A loop phenylalanine of riboflavin kinase stood out in the modelled site, meeting the starting antibody Fv through both side-chain packing and a backbone hydrogen bond. Near it lay helical leucines, a basic stretch and a glycine-rich loop. All structures and binding effects here were computed rather than measured, and may be mistaken.

Target sequence: MATDMRKKFELSGKVIRGEFVGRKLGYPTINVSGHHDLPYGVYVSIVTTSKGRFRGALHFGPRGTFGGEHPVLEVHLLDFRGDLYDETVCVDVYNRLRDIQAFKDLSALKEQIEKDIEQVALADVPLQ

Starting design: VH: EVQLEQSGAELMKPGASVKISCKATGYKITDGEHEWIKQRPGHSLEWIGEILEGYGITYYNEKVKGKVTFTADASSNTAYMQLSSLTSEDSAVYYCARKHGEDIYWGQGTTLTVSS VL: DIELTQSPATLSVTPGDSVSLSCRASQSVDQELHWYQQKSHESPRLLIKYATTSTSGIPSRFSGSGSGTDFTLSINSVETEDFGVYFCQQLETLTATFGGGTKLDIK

Numbering is sequential along each chain. Antibody residues are labelled heavy or light, and unlabelled residues belong to the target.

## Trial 1

Heavy Y55R/E102Q replaced a tyrosine that packed against F20, F103 and L109 and bonded to the F103 backbone, and a glutamate touching R17. Predicted binding was weaker than for the starting design. No reliable pose emerged, though arginine may have suited the hydrophobic patch poorly.

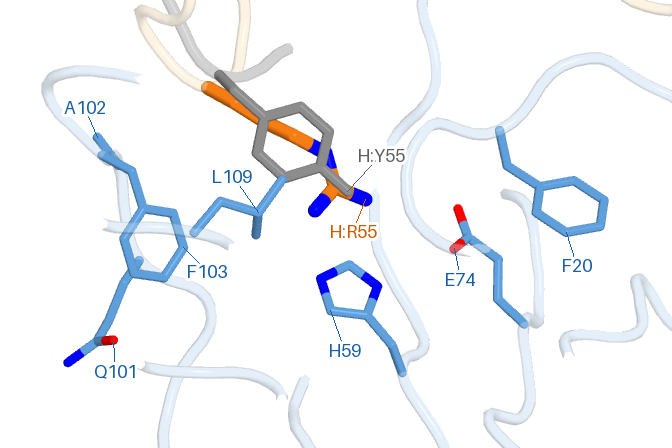
Heavy Y55R is shown near F20, F103 and L109, with the old side chain gray, the new one orange and target residues blue. Here and below, any dashes link polar atoms that lie close in one sampled model; the description keeps to bonds found in a majority of the models.

## Trial 2

Heavy D31S/G32A altered CDR-H1, where the aspartate touched G68 and the glycine had no lasting contact. The calculation favored the pair, which became the incumbent. In a shifted pose, heavy S31 met P62 and R63 and hydrogen-bonded to E69 and the G64 backbone, while heavy A32 grazed G64. Removing a negative charge near E69 probably helped.

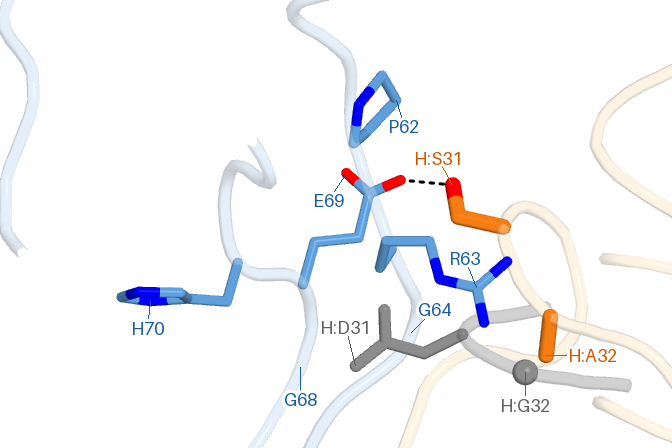
Heavy D31S/G32A is shown with P62, R63, G64, G68 and E69.

## Trial 3

Heavy H100D exchanged a CDR-H3 histidine that packed against and hydrogen-bonded to T65. The predicted effect was positive, and the mutation was carried forward. Aspartate kept those contacts, and new hydrogen bonds joined heavy G26 to G68, heavy S31 to G64 and heavy K99 to R63. The benefit may have come from better seating along this loop.

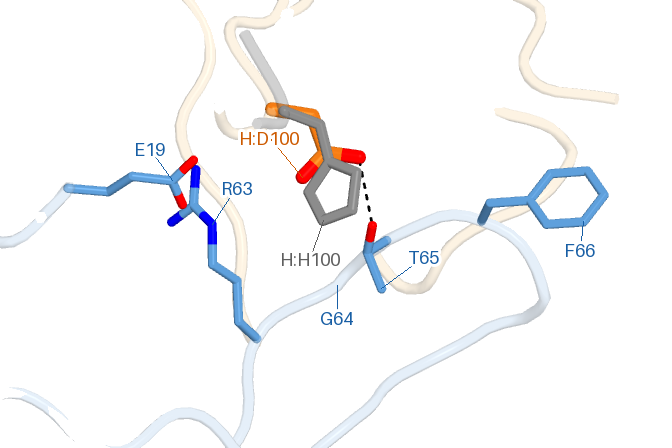
Heavy H100D appears beside R63, G64, T65 and F66.

## Trial 4

Heavy Y55N/light Y50K replaced tyrosines resting on the F103 patch and on R17, respectively. The pair was predicted to be severely damaging. The complex could not be placed with confidence, so lost aromatic packing was only a plausible cause.

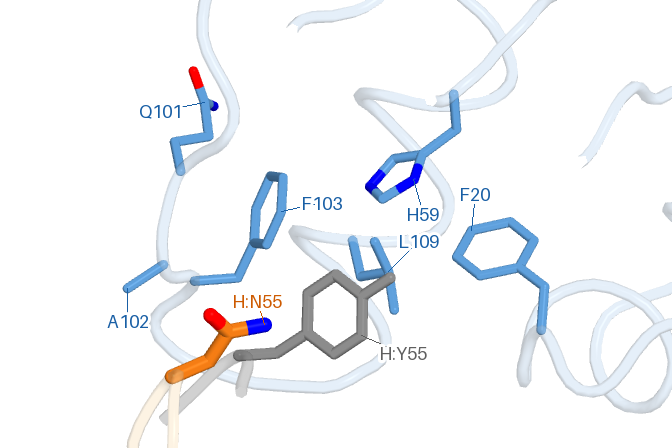
Heavy Y55N is laid onto the earlier design's pose near F20, F103 and L109.

## Trial 5

Heavy Y59L/light L94P changed a tyrosine against L106 and a leucine against K24, L25 and L106. Predicted binding was much weaker, with no dependable pose. Both mutations may have disturbed packing around L106, and proline could also have distorted CDR-L3.

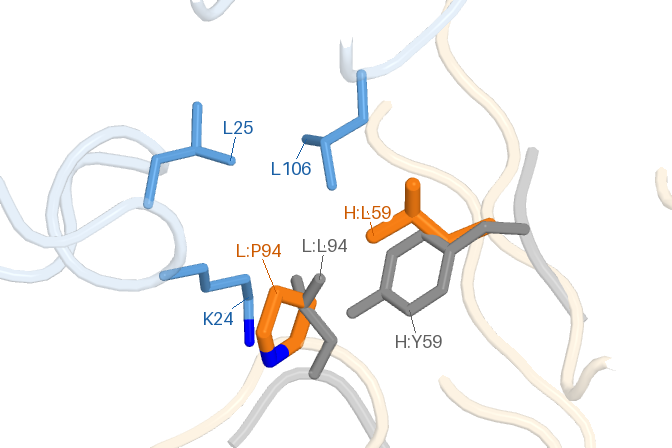
Heavy Y59L/light L94P is drawn with K24, L25 and L106.

## Trial 6

Heavy I57L altered a CDR-H2 isoleucine lying against F103, D105, L106 and L109. The calculation strongly disfavored it and left the pose unresolved. Because leucine has the same size and similar hydrophobicity, the position of the side-chain branch probably mattered.

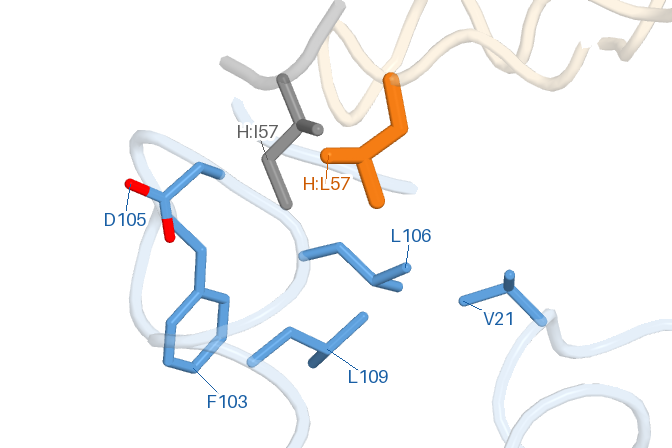
Heavy I57L is shown among F103, D105, L106 and L109.

## Trial 7

Heavy I57V/light L94D shortened the same isoleucine and put a charge in place of the leucine touching K24, L25 and L106. The predicted effect was strongly negative. In a different pose, valine kept only D105 and L106, while aspartate touched L106 and formed a salt bridge with K110. That bridge apparently could not make up for lost hydrophobic packing.

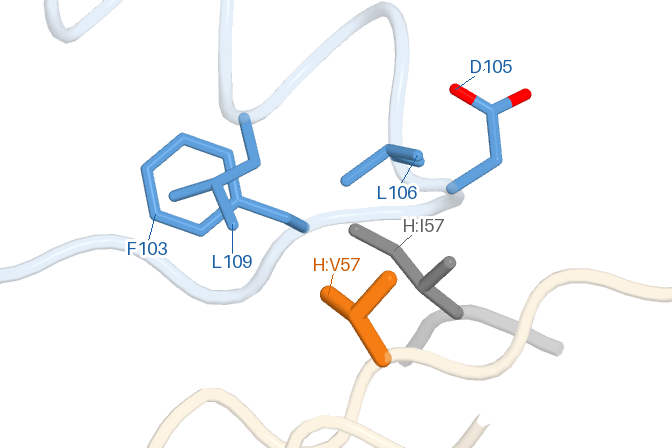
Heavy I57V appears with F103, D105, L106 and L109.

## Trial 8

Light D30Y/L91F replaced an aspartate that by then had no stable contact and a leucine that brushed K24. The variant was disfavored by the calculation. Tyrosine found no partner, while light F91 and light E92 gained backbone hydrogen bonds to R23. Losses elsewhere may have outweighed these, as heavy Y55 left L109 and light E32 lost its salt bridge with R17.

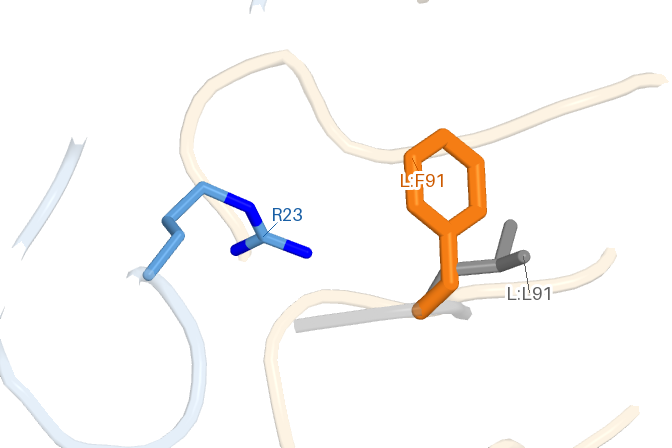
Light L91F is shown beside R23.

## Trial 9

Heavy S31D restored the original aspartate where serine had contacted P62, R63, G64 and E69. Predicted binding became far weaker, and no trustworthy pose was found. This single reversion showed that serine mattered in the incumbent, perhaps because aspartate would repel E69 instead of donating a hydrogen bond.

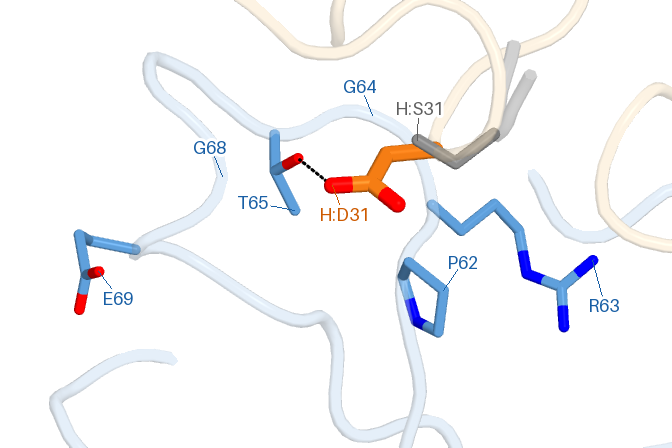
Heavy S31D is drawn with P62, R63, G64 and E69.

## Trial 10

Heavy Y27M/light L91I changed a tyrosine against G64 and T65 and the leucine skimming K24. The predicted effect was negative. The pose shifted, methionine made no persistent contact, and isoleucine only grazed E19 and K24. Backbone bonds from CDR-H1 to G67 and G68 disappeared, suggesting a looser hold on the glycine-rich loop.

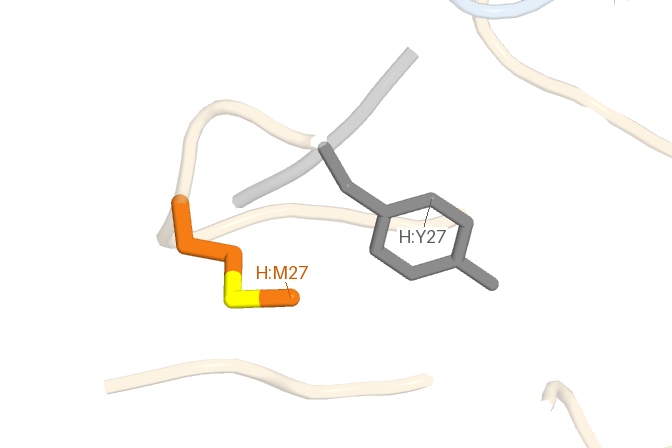
Heavy Y27M is shown with the old binder laid onto the new pose and no target residue close enough to draw.

## Trial 11

Light Y50F/L94I removed the hydroxyl from the tyrosine on R17 and reshaped the leucine on K24, L25 and L106. Though conservative, the pair was predicted to be highly damaging. Without a credible pose, contacts could not explain the result.

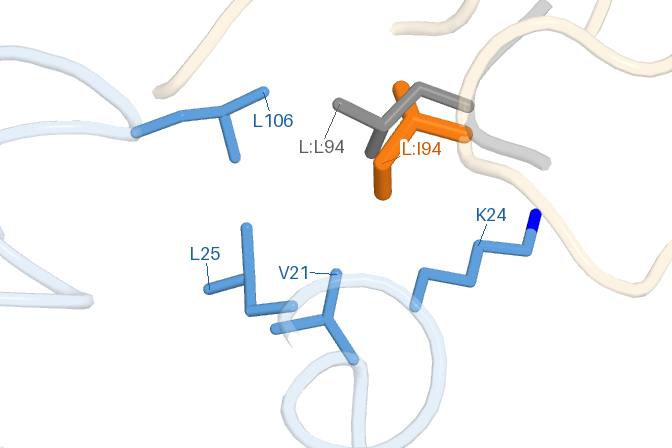
Light L94I appears near V21, K24, L25 and L106.

## Trial 12

Heavy Y55W/Y59F substituted other aromatics for the tyrosines on the F103 patch and on L106. The calculation heavily disfavored the variant, whose placement remained uncertain. Either the bulk of tryptophan or the loss of a hydroxyl could have been responsible.

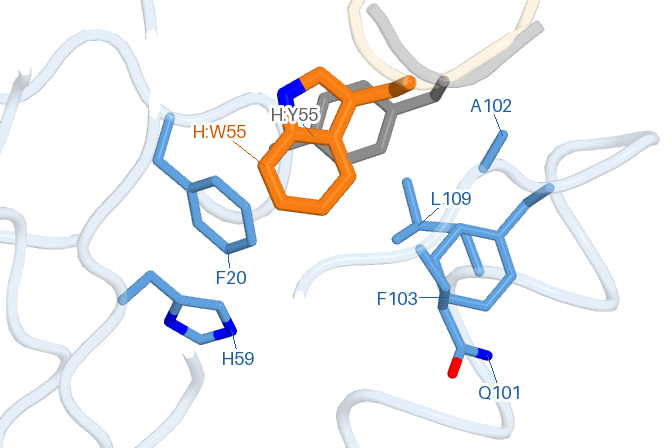
Heavy Y55W is shown with F20, H59, F103 and L109.

## Trial 13

Heavy L52W/light L91F enlarged a leucine packed against V21 and another marginally touching K24. Predicted binding was weaker. Tryptophan reached both V21 and L106, and phenylalanine again made a backbone bond to R23. However, hydrogen bonds to G64, T65 and G68 were lost, so the added bulk may have unsettled the fit along that loop.

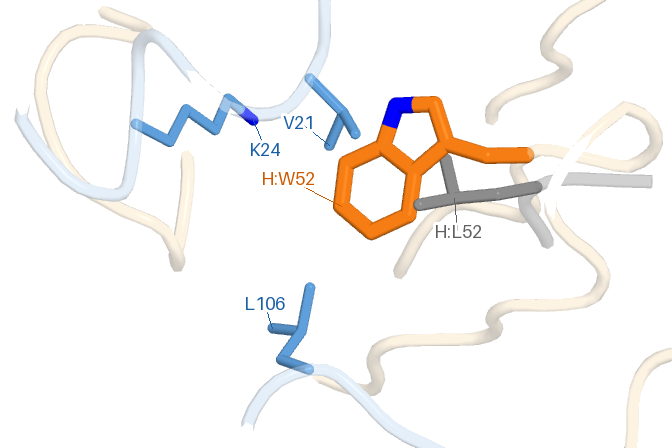
Heavy L52W is drawn beside V21, K24 and L106.

## Trial 14

Heavy G101R/light E32D replaced a glycine whose backbone bonded to E19 and shortened a glutamate bridging R17 and R23. A large negative effect was predicted, with no well-defined pose. Arginine may have crowded CDR-H3, or aspartate may have fallen short of its partners.

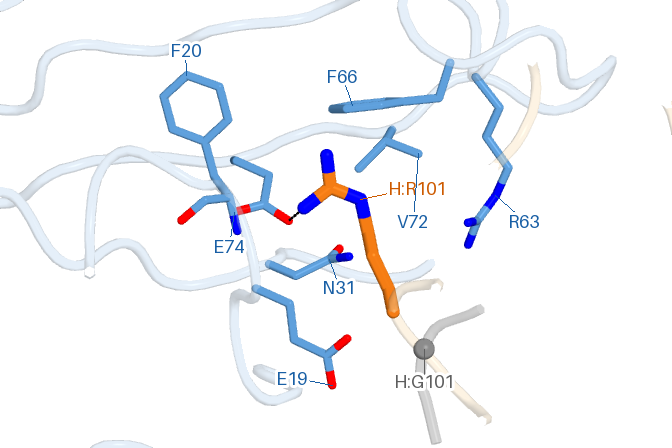
Heavy G101R appears with E19, F20, R63 and F66.

## Trial 15

Heavy Y27F/light E32Y changed the tyrosine on G64 and T65 and the glutamate paired with R17 and R23. The combination was predicted to be damaging. Phenylalanine only skimmed T65, F66 and G67, while light Y32 lay against R23 without the salt bridges. Light Q31 gained a hydrogen bond to R17, but CDR-H1 lost backbone bonds to G68, which may have contributed.

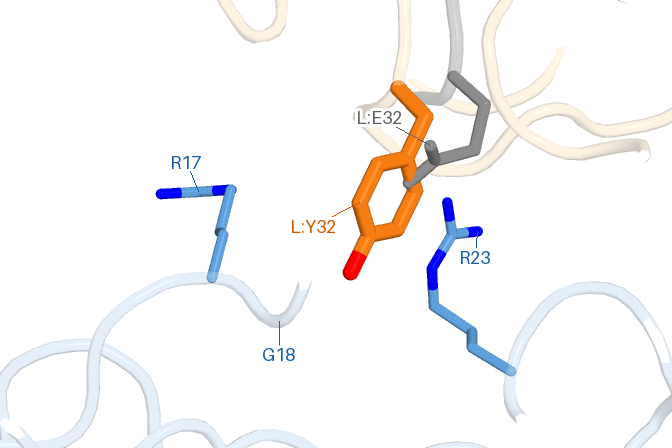
Light E32Y is shown with R17, G18 and R23.

## Trial 16

Heavy G54Y/light E32Y replaced a CDR-H2 glycine then lacking any consistent contact, along with the glutamate bridging R17 and R23. Predicted binding was stronger, and this variant became the incumbent. Heavy Y54 hydrogen-bonded to H59 and packed against H59, P62, R63 and I100, while light Y32 rested on R23. Heavy D100 and heavy Y105 gained contact with F66, although heavy G26 lost its backbone bonds. Filling unused space beside H59 was the likeliest benefit, but neither mutation was tested alone.

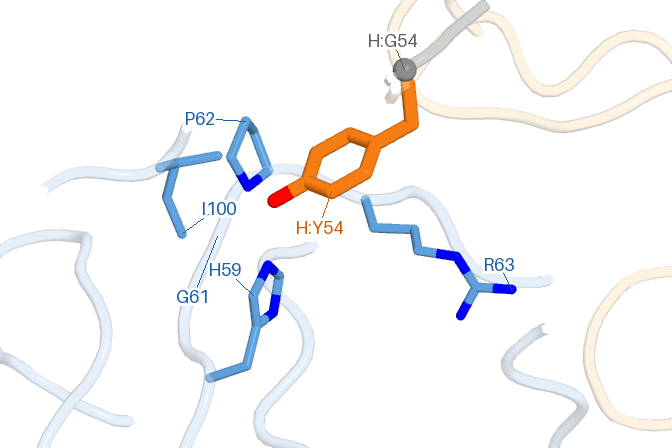
Heavy G54Y is drawn among H59, P62, R63 and I100.

## Trial 17

Heavy Y55R/light T93Y changed the tyrosine on F20, F103 and L109 and a threonine grazing K24. The calculation disfavored the pair. Light Y93 still scarcely reached K24. Arginine retained F20 and F103 but lost L109, and it bonded to H59 while heavy Y54 lost H59 and P62. It may have competed with its neighbour.

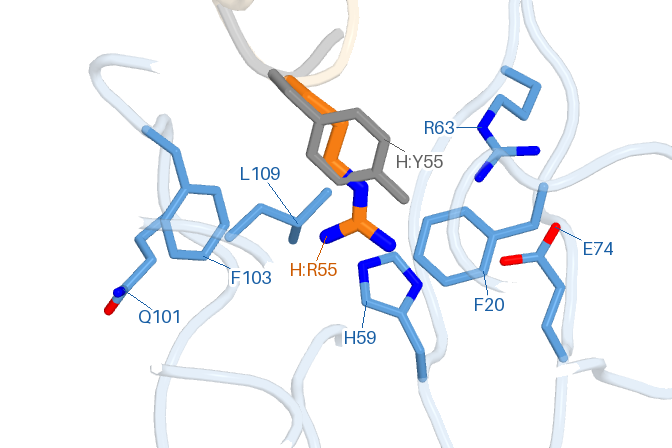
Heavy Y55R appears with F20, H59, F103 and L109.

## The resulting design and the target's preferences

The best design came from trial 16 and carried heavy D31S/G32A/G54Y/H100D and light E32Y. Its predicted binding was far stronger than that of the start, with moderate confidence in the modelled interface.

Final design: VH: EVQLEQSGAELMKPGASVKISCKATGYKITSAEHEWIKQRPGHSLEWIGEILEYYGITYYNEKVKGKVTFTADASSNTAYMQLSSLTSEDSAVYYCARKDGEDIYWGQGTTLTVSS VL: DIELTQSPATLSVTPGDSVSLSCRASQSVDQYLHWYQQKSHESPRLLIKYATTSTSGIPSRFSGSGSGTDFTLSINSVETEDFGVYFCQQLETLTATFGGGTKLDIK

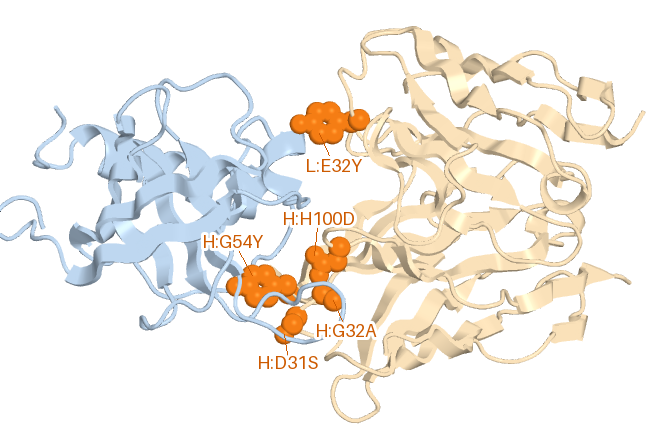
The whole final complex is shown with the target pale blue, the binder pale orange and side chains that differ from the start as orange spheres.

The predictions favored a closely fitted hydrophobic core around F103, L106 and L109, built from tyrosine at heavy 55, isoleucine at heavy 57, tyrosine at heavy 59 and leucine at light 94. Every variant touching these positions was disfavored, although only heavy 57 was changed alone. Along the glycine-rich loop, the preference was for a small, neutral hydrogen-bond donor at heavy 31, accompanied by alanine at heavy 32, and for aspartate at heavy 100. Tyrosine at heavy 54, reaching H59, was favored together with tyrosine at light 32 against R23. On that basic stretch, the design also kept light Y50 against R17 and an acid at light 92 paired with R23.

The predictions argued against an acid at heavy 31, charged or reshaped side chains in the hydrophobic core, and added bulk where leucines already sat at heavy 52 and light 91.